Biochemist: What sequences are we starting from?

Structural biologist: The target is a bacterial DUF4034 domain-containing protein, possibly just one domain of it: MLELSSPRWSELSDAYGSAAKIPELLRQLSALPSDDGRSEPWFSLWSALAHQGDVYSASFAAVPHVIAAIASSPERVTDVYFHFPAWVEICRHKNGVDVPDELVADYFDSLSRIPALVASAEEKQWSAAFTACALSATAAAKGQHELAEALLELTSSDTVGEFLEWSYDR

The starting design is a 76-residue minibinder: SSAEKLARLKERLKDDTENFKIIYELYEKNGGKMPKLSNAYKSEFFGGNVDDPLEAALKRIEDTRRRILDVIAESQ

The two are predicted to dock like this:
């Protein structure tokens, strides 16, 4: 994967221009911070790498690092570590965005690790939100992009209940 | 160039402002209370999980405004 020290990051793009500042945000993932919707590094990572459903060359360079953070401690990660890769891949496919040639192998190889990493979290308790995000990332890794997106809707027992009522009444 | 950076940031500011309007309309339509938003919806409009969608939308506007001011300062 593209090394965080590489000057290549400044030549990649995010939502705001050059991705030169993305490596510093990714270094903070070693502490496995959760996404509380306002705190760094996840506020800035989401804002720069998945702005309103757009994804960028820096997004594809970042995904392997997020997945490597999962691999460092699968039992400690929270839902965002699966949510972010899933969403980037959903948006890549939906919007027809090309992965830069030098990033293609690392990006898709990292996605292919997701099913095994989900299994490595087997001993932790899984909330509905974590379960939905882990399954969404697995679906995205397997090329089931619409299923991956639908799974992100099923984030609580209430949401699941609403879906089952809808499907039952079809 | 600074002009190209500003043009891109102005577009982002326009997008951020429109996002706030949409979220505020949801808030008002739901009787002055934010409805529960899906992860896909949050990703679409905020790029992530958010606790307070109105606060997050405003924070994004302020962040983009700050980036614009930085480019202006750099060009002087």
């Amino acid at each position: 994967m593209l090394e965080l020290s590489s000057p290549r990051w400044s030549e990649l793009s995010d939502a705001y221009g050059s991705a030169a500042k993305i490596p510093e945000l990714l270094r903070q993932l070693s502490a496995l911070p959760s996404d509380d919707g306002r705190s760094e590094p996840w506020f800035s990572l989401w804002s720069a790498l998945a702005h309103q459903g757009d994804v960028y060359s820096a997004s594809f360079a970042a995904v392997p690092h997020v997945i490597a953070a999962i691999a460092s401690s699968p039992e400690r990660v929270t839902d965002v570590y699966f949510h972010f890769p899933a969403w980037v891949e959903i948006c890549r496919h939906k919007n027809g965005v090309d992965v830069p040639d030098e990033l293609v192998a690392d990006y898709f190889d990292s996605l292919s690790r997701i099913p095994a990493l989900v299994a490595s979290a087997e001993e932790k308790q899984w909330s509905a939100a974590f379960t939905a995000c882990a399954l969404s990332a697995t679906a995205a890794a397997k090329g089931q992009h619409e299923l991956a997106e639908a799974l992100l809707e099923l984030t609580s027992s209430d949401t699941v209940g609403e879906f089952l009522e809808w499907s039952y009444d079809r | 160039s600074s002009a190209e950076k500003l043009a891109r940031l102005k577009e982002r500011l326009k997008d951020d402002t429109e996002n706030f309007k949409i979220i505020y309309e949801l808030y008002e339509k739901n009787g002055g209370k934010m409805p529960k938003l899906s992860n896909a919806y949050k990703s679409e409009f905020f790029g992530g999980n958010v606790d307070d969608p109105l606060e997050a939308a405003l924070k994004r506007i302020e962040d983009t405004r700050r980036r614009i001011l930085d480019v202006i300062a750099e060009s002087q």

Biochemist: Where does the binder sit?

Structural biologist: Its first helix lies against the target's loops around Y16 and H51. Its second helix meets the target's H83, W87 and E153, and its third rests on the target's F43, S47 and Y16. All the structures and outcomes here are computed, not measured, and the comparisons concern the modelled interface. Each design is compared with the parent, meaning the best design so far.

Biochemist: Is the binder with E44→Q a weaker or stronger partner for the target?

Structural biologist: Stronger, the prediction says. This residue in the second helix only grazes the target's Q52, G53 and W87, before and after. Glutamine keeps glutamate's shape without its charge, which may suit a site with many acidic residues. Elsewhere, the binder's R12 gains a hydrogen bond to the backbone of target A15. This design becomes the parent.

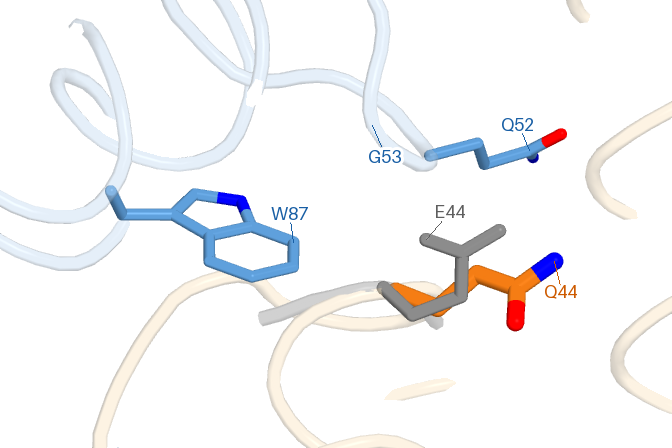
E44→Q beside target Q52, G53 and W87, with the old side chain in gray, the new one in orange and target residues in blue. Only one of the repeated predictions is pictured each time, with dashes for its possible hydrogen bonds; a bond that most other predictions lack is treated as absent in the text.

Biochemist: What happens to binding if we go with S43→T?

Structural biologist: It is predicted to improve greatly. In the parent, this serine in the second helix rests against target W87. Threonine also reaches the target's W46 and H83, and hydrogen-bonds to H83. It keeps a hydroxyl and adds a methyl group, which probably fills the space among those rings more snugly. The binder's K36 also switches its salt bridge from target D158 to E162. We carry T43 forward.

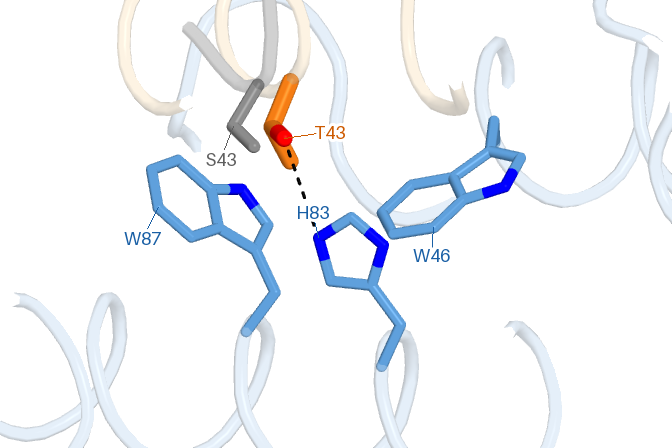
S43→T with target W46, H83 and W87.

Biochemist: Is R12→P expected to keep, gain or lose binding?

Structural biologist: It is expected to keep it. The arginine, in the first helix, lies against the target's A15, Y16 and H51 and hydrogen-bonds to the A15 backbone. Proline retains only the Y16 contact, and it usually disturbs a helix, so the contacts don't readily explain this tolerance. The parent keeps R12.

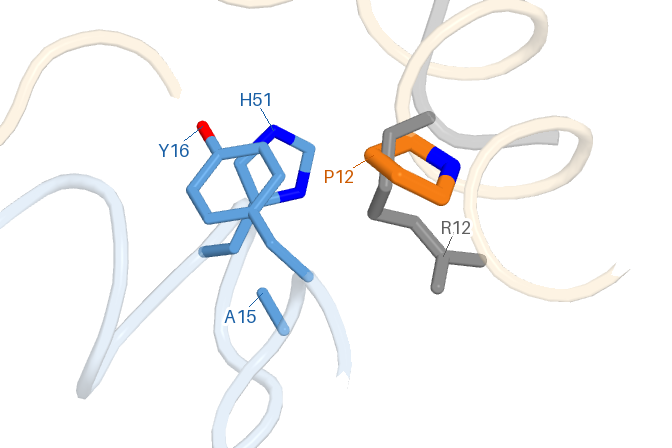
R12→P with target A15, Y16 and H51.

Biochemist: Does the T43→R design hold onto the target as well as before?

Structural biologist: No, it is predicted to hold on less well. Arginine still touches target W87, and it reaches out to form a salt bridge with E153 and a hydrogen bond to the L152 backbone. But it gives up threonine's contacts with the target's W46 and H83, and the binder's D15 loses its hold on target H51 and Q52. A compact fit among the rings seems worth more than a charge pair farther out. T43 stays.

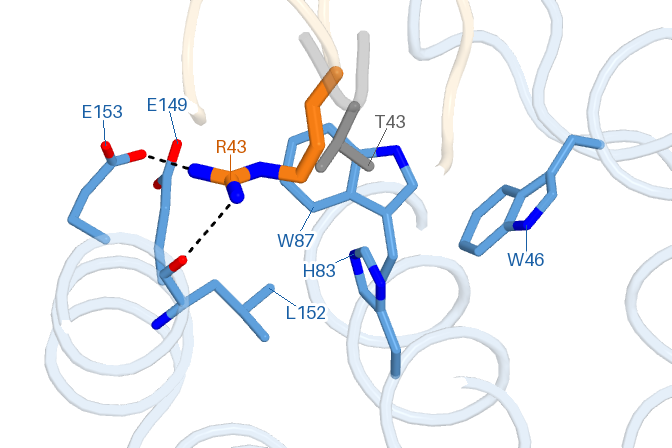
T43→R with target W46, H83, W87, E149, L152 and E153.

Biochemist: Would A3→E count as an affinity-maturing change?

Structural biologist: No, it sharply erodes predicted affinity. The position is near the start of the first helix, and neither residue makes a lasting contact with the target. Extra negative charge might be unwelcome near an acidic partner, but the contacts offer no explanation. We keep A3.

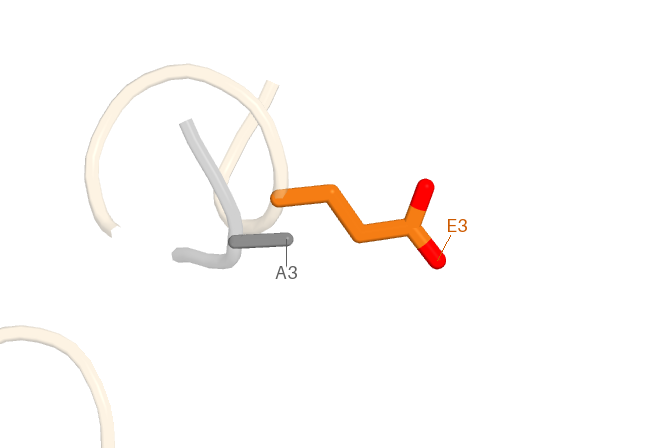
A3→E, with no target residue near enough to be drawn.

Biochemist: Briefly: R8→K and binding?

Structural biologist: Essentially no predicted effect. From the first helix, arginine hydrogen-bonds to the backbone of the target's D14 and A15 and lies along A15, Y16 and G17. Lysine keeps just the Y16 contact, along with the positive charge. Those hydrogen bonds therefore look dispensable here. The parent is unchanged.

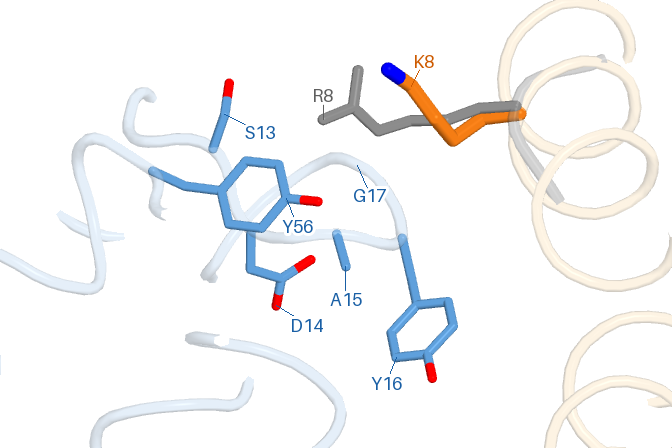
R8→K beside the target's S13 to G17 loop and Y56.

Biochemist: Does L9→I/D15→N/A40→I make a weaker or stronger partner?

Structural biologist: Much weaker, by prediction. In the first helix, I9 touches target Y16 as leucine did. N15 rests against target Q52 but loses aspartate's contact with H51 and its backbone hydrogen bond to Q52. The binder's R8 and R12 also loosen their grip on target A15. In the second helix, I40 adds contacts with the target's W87, E149, L152 and E153. The slippage along the first helix may outweigh that, but this design can't separate the changes. None is kept.

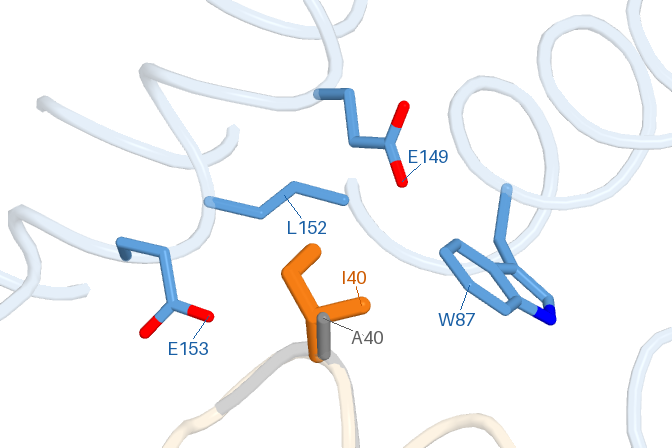
A40→I with target W87, E149, L152 and E153.

Biochemist: What happens to binding with I23→L/A40→I/F45→Y?

Structural biologist: The prediction is that it improves. Position 23, in the first helix, stays clear of the target, and Y45, in the second, leans on target Q52 as phenylalanine did. I40 keeps alanine's backbone hydrogen bond to target E153 and again fills out against W87, E149, L152 and E153. The binder's Q44 now settles against target W87 too.

Extra nonpolar contact is a plausible reason, though no single change can take the credit. Since I40 appears in both designs, the previous loss more likely involved L9→I or D15→N. This design is the new parent.

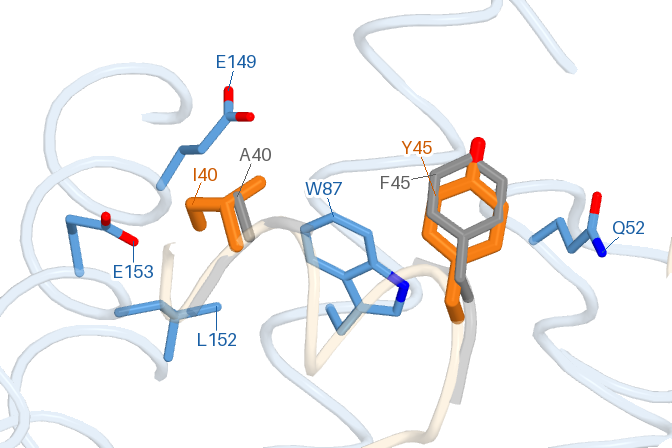
A40→I and F45→Y with target Q52, W87, E149, L152 and E153.

Biochemist: Should G47→S keep, gain or lose binding?

Structural biologist: It is predicted to lose a great deal. The glycine, in the loop after the second helix, just brushes the target's D35, W46 and H83. Serine hydrogen-bonds to D35 and presses on W46. However, the binder's N39 loses hydrogen bonds to target E153 and T155, and its R60 comes off target F43, while other hydrogen bonds form. The loop may need glycine's small size or backbone freedom to seat the neighbouring helices well. We keep the glycine.

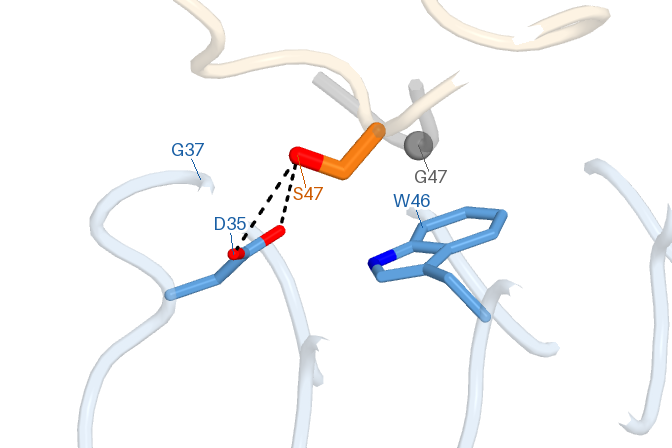
G47→S with target D35, G37 and W46.

Biochemist: With I40→R, does the binder hold on as well as the parent?

Structural biologist: Yes, about as well in the model. Arginine trades isoleucine's packing around target W87 and L152 for a salt bridge to E149, though it also comes close to the positive charge of target K94. The backbone hydrogen bond to target E153 survives. These effects may roughly cancel, so the position seems to accept either chemistry. I40 remains.

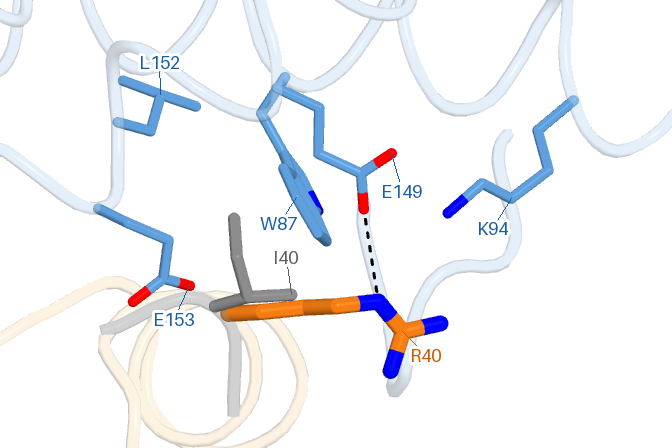
I40→R with target W87, K94, E149, L152 and E153.

Biochemist: Is R8→E an affinity-maturing change?

Structural biologist: No, predicted affinity falls steeply. Glutamate loses the hydrogen bonds to the target's D14 and A15 backbone and only skims Y16 and G17. Lysine lost those bonds without penalty, so charge is the likelier cause. An acid is poorly suited to backbone carbonyls and the nearby target D14, and it also fails to keep lysine's packing on Y16. R8 stays.

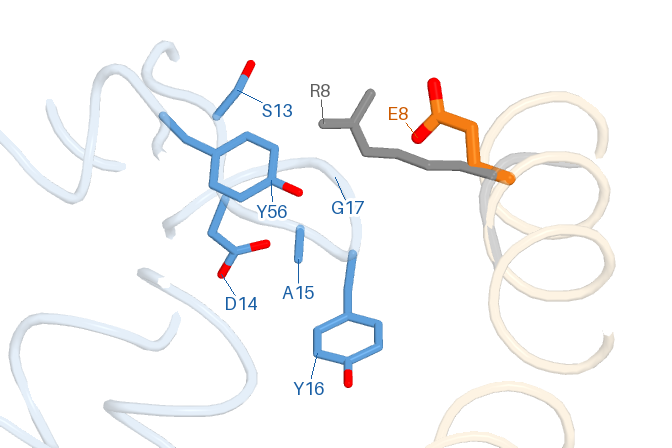
R8→E beside the target's S13 to G17 loop and Y56.

Biochemist: In short, F46→W and binding?

Structural biologist: It badly impairs predicted binding. At this position in the binder's second helix, either ring makes only glancing contact with the target's own W46. The binder's Q44 loses its packing on target W87, while its S38 gains a hydrogen bond to target E153. The larger ring may shift the helix, but the direct contacts explain little. We keep F46.

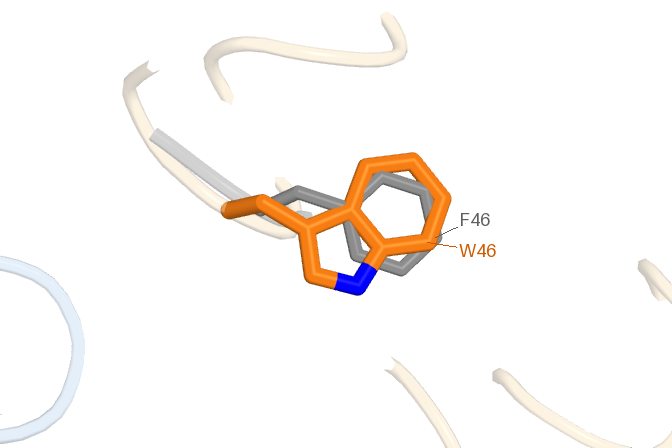
F46→W, with no target residue close enough to appear.

Biochemist: Is R8→K/T43→R/K59→Q a weaker or stronger partner?

Structural biologist: Far weaker, according to the prediction. This time K8 has no stable contact with the target. R43 again abandons the target's W46 and H83 for L152 and E153, and the binder's D15 again lets go of target H51 and Q52. In the third helix, Q59 keeps lysine's contact with target F43 but not with R38. T43→R was unfavorable alone, so it probably contributes, and the other changes may deepen the loss. The parent stands.

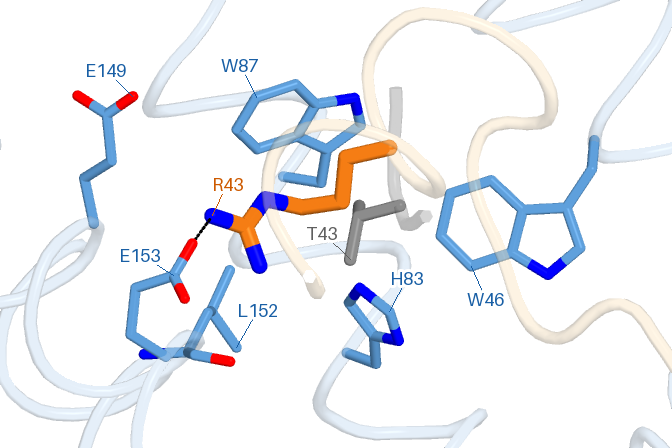
T43→R in the combined design, with target W46, H83, W87, E149, L152 and E153.

Biochemist: And what becomes of binding with R12→P/N19→L/Y24→Q?

Structural biologist: Predicted binding gets much weaker, and the model can't place the binder reliably, so there are no new contacts to trust. All these changes lie in the first helix. In the parent, R12 engages the target's A15, Y16 and H51, N19 just grazes target Q52, and Y24 makes no regular contact. Proline alone was tolerated in an earlier parent, so the other changes, or the combination, may unsettle the helix. None goes forward.

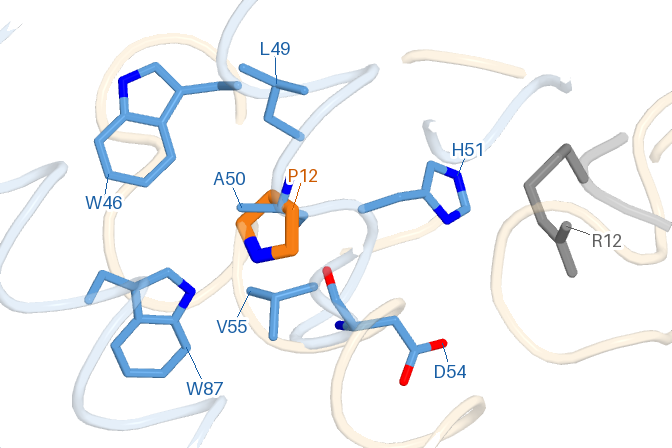
R12→P laid onto the parent's pose, with target residues including W46, A50, H51 and W87.

Biochemist: Do you expect L9→F/D15→S/S38→D to keep, gain or lose binding?

Structural biologist: To lose heavily, by prediction, and again the binding position is uncertain. In the parent, L9 rests on target Y16, D15 holds target H51 and Q52, and the loop residue S38 lightly touches target E153. An aspartate beside that glutamate could be repelled. This is also another poor design that alters both L9 and D15, but neither is changed alone, so the cause stays open. We keep the parent.

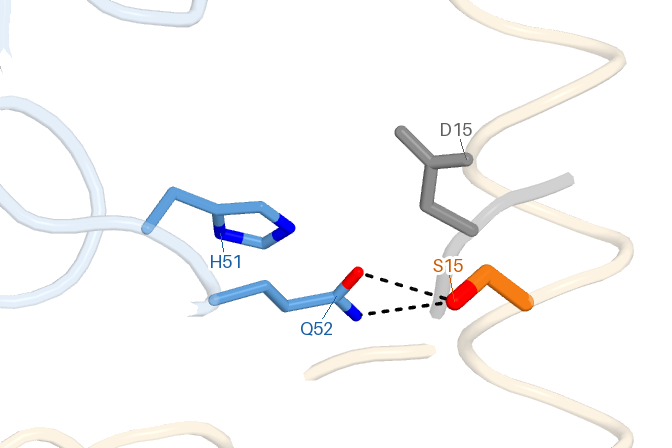
D15→S with target H51 and Q52.

Biochemist: Does the R65→K design still hold on as well?

Structural biologist: Yes, it is predicted to hold just about as well. Neither residue at this third-helix position engages the target consistently, and the charge is preserved, so little difference makes sense. R65 stays.

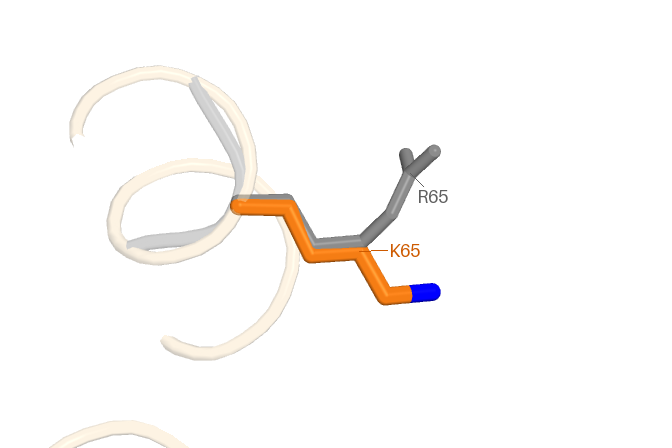
R65→K, with no target residue within drawing range.

Biochemist: Would K59→A mature affinity?

Structural biologist: No, predicted affinity stays roughly flat. Lysine lies against the target's R38 and F43, whereas alanine touches only F43. The far end of the lysine seems to add little, perhaps because it brings a positive charge toward an arginine. The parent keeps K59.

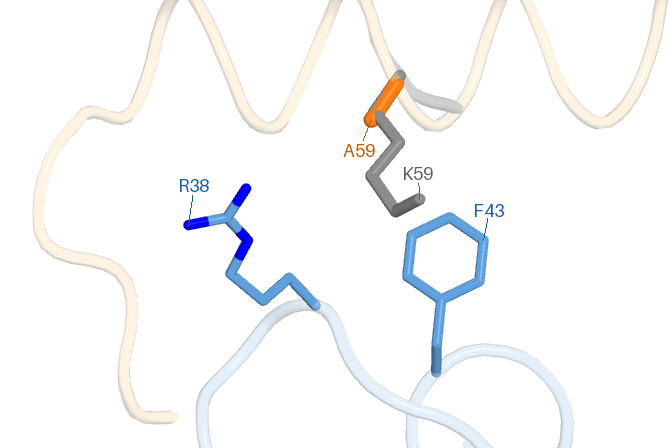
K59→A with target R38 and F43.

Biochemist: Which design comes out best overall?

Structural biologist: The one carrying I23→L/A40→I/S43→T/E44→Q/F45→Y. Its predicted binding is far better than the starting design's, and its interface is modelled with confidence. Its sequence is: SSAEKLARLKERLKDDTENFKILYELYEKNGGKMPKLSNIYKTQYFGGNVDDPLEAALKRIEDTRRRILDVIAESQ

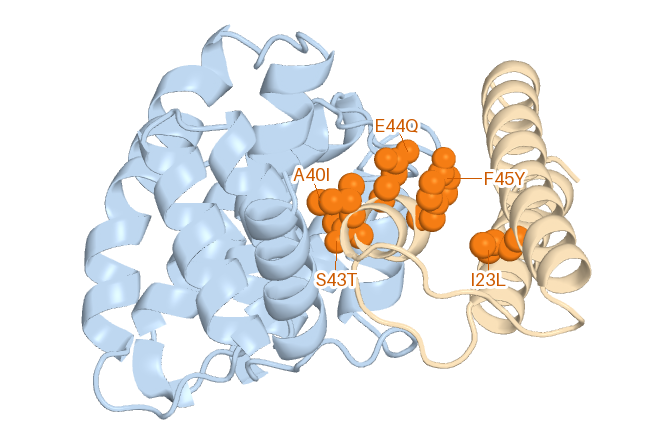
The whole final complex, with the target in pale blue, the binder in pale orange and side chains that differ from the start as orange spheres.

Biochemist: So what does this target want from a binder?

Structural biologist: The predictions favor a close fit along the binder's second helix. Position 43 does best with threonine, compact and able to hydrogen-bond among the target's W46, H83 and W87. Position 44 prefers neutral glutamine to glutamate near target Q52. Position 40 takes either isoleucine against target W87 and L152 or arginine paired with E149.

In the first helix, they favor a positive side chain at position 8, beside the target's D14 to G17 loop. The binder's L9 on target Y16 and D15 at target H51 and Q52 are prudent to keep, though that evidence comes only from combined changes. In the third helix, R60 and D63 rest on target F43 and R67 on Y16, but their importance is untested. Positions 12, 59 and 65 each tolerate the single change tried.

The predictions argue against acids at binder positions 3 and 8, arginine at 43, tryptophan at 46 and serine in place of G47. A new salt bridge or hydrogen bond doesn't seem to pay when it disturbs the fit elsewhere.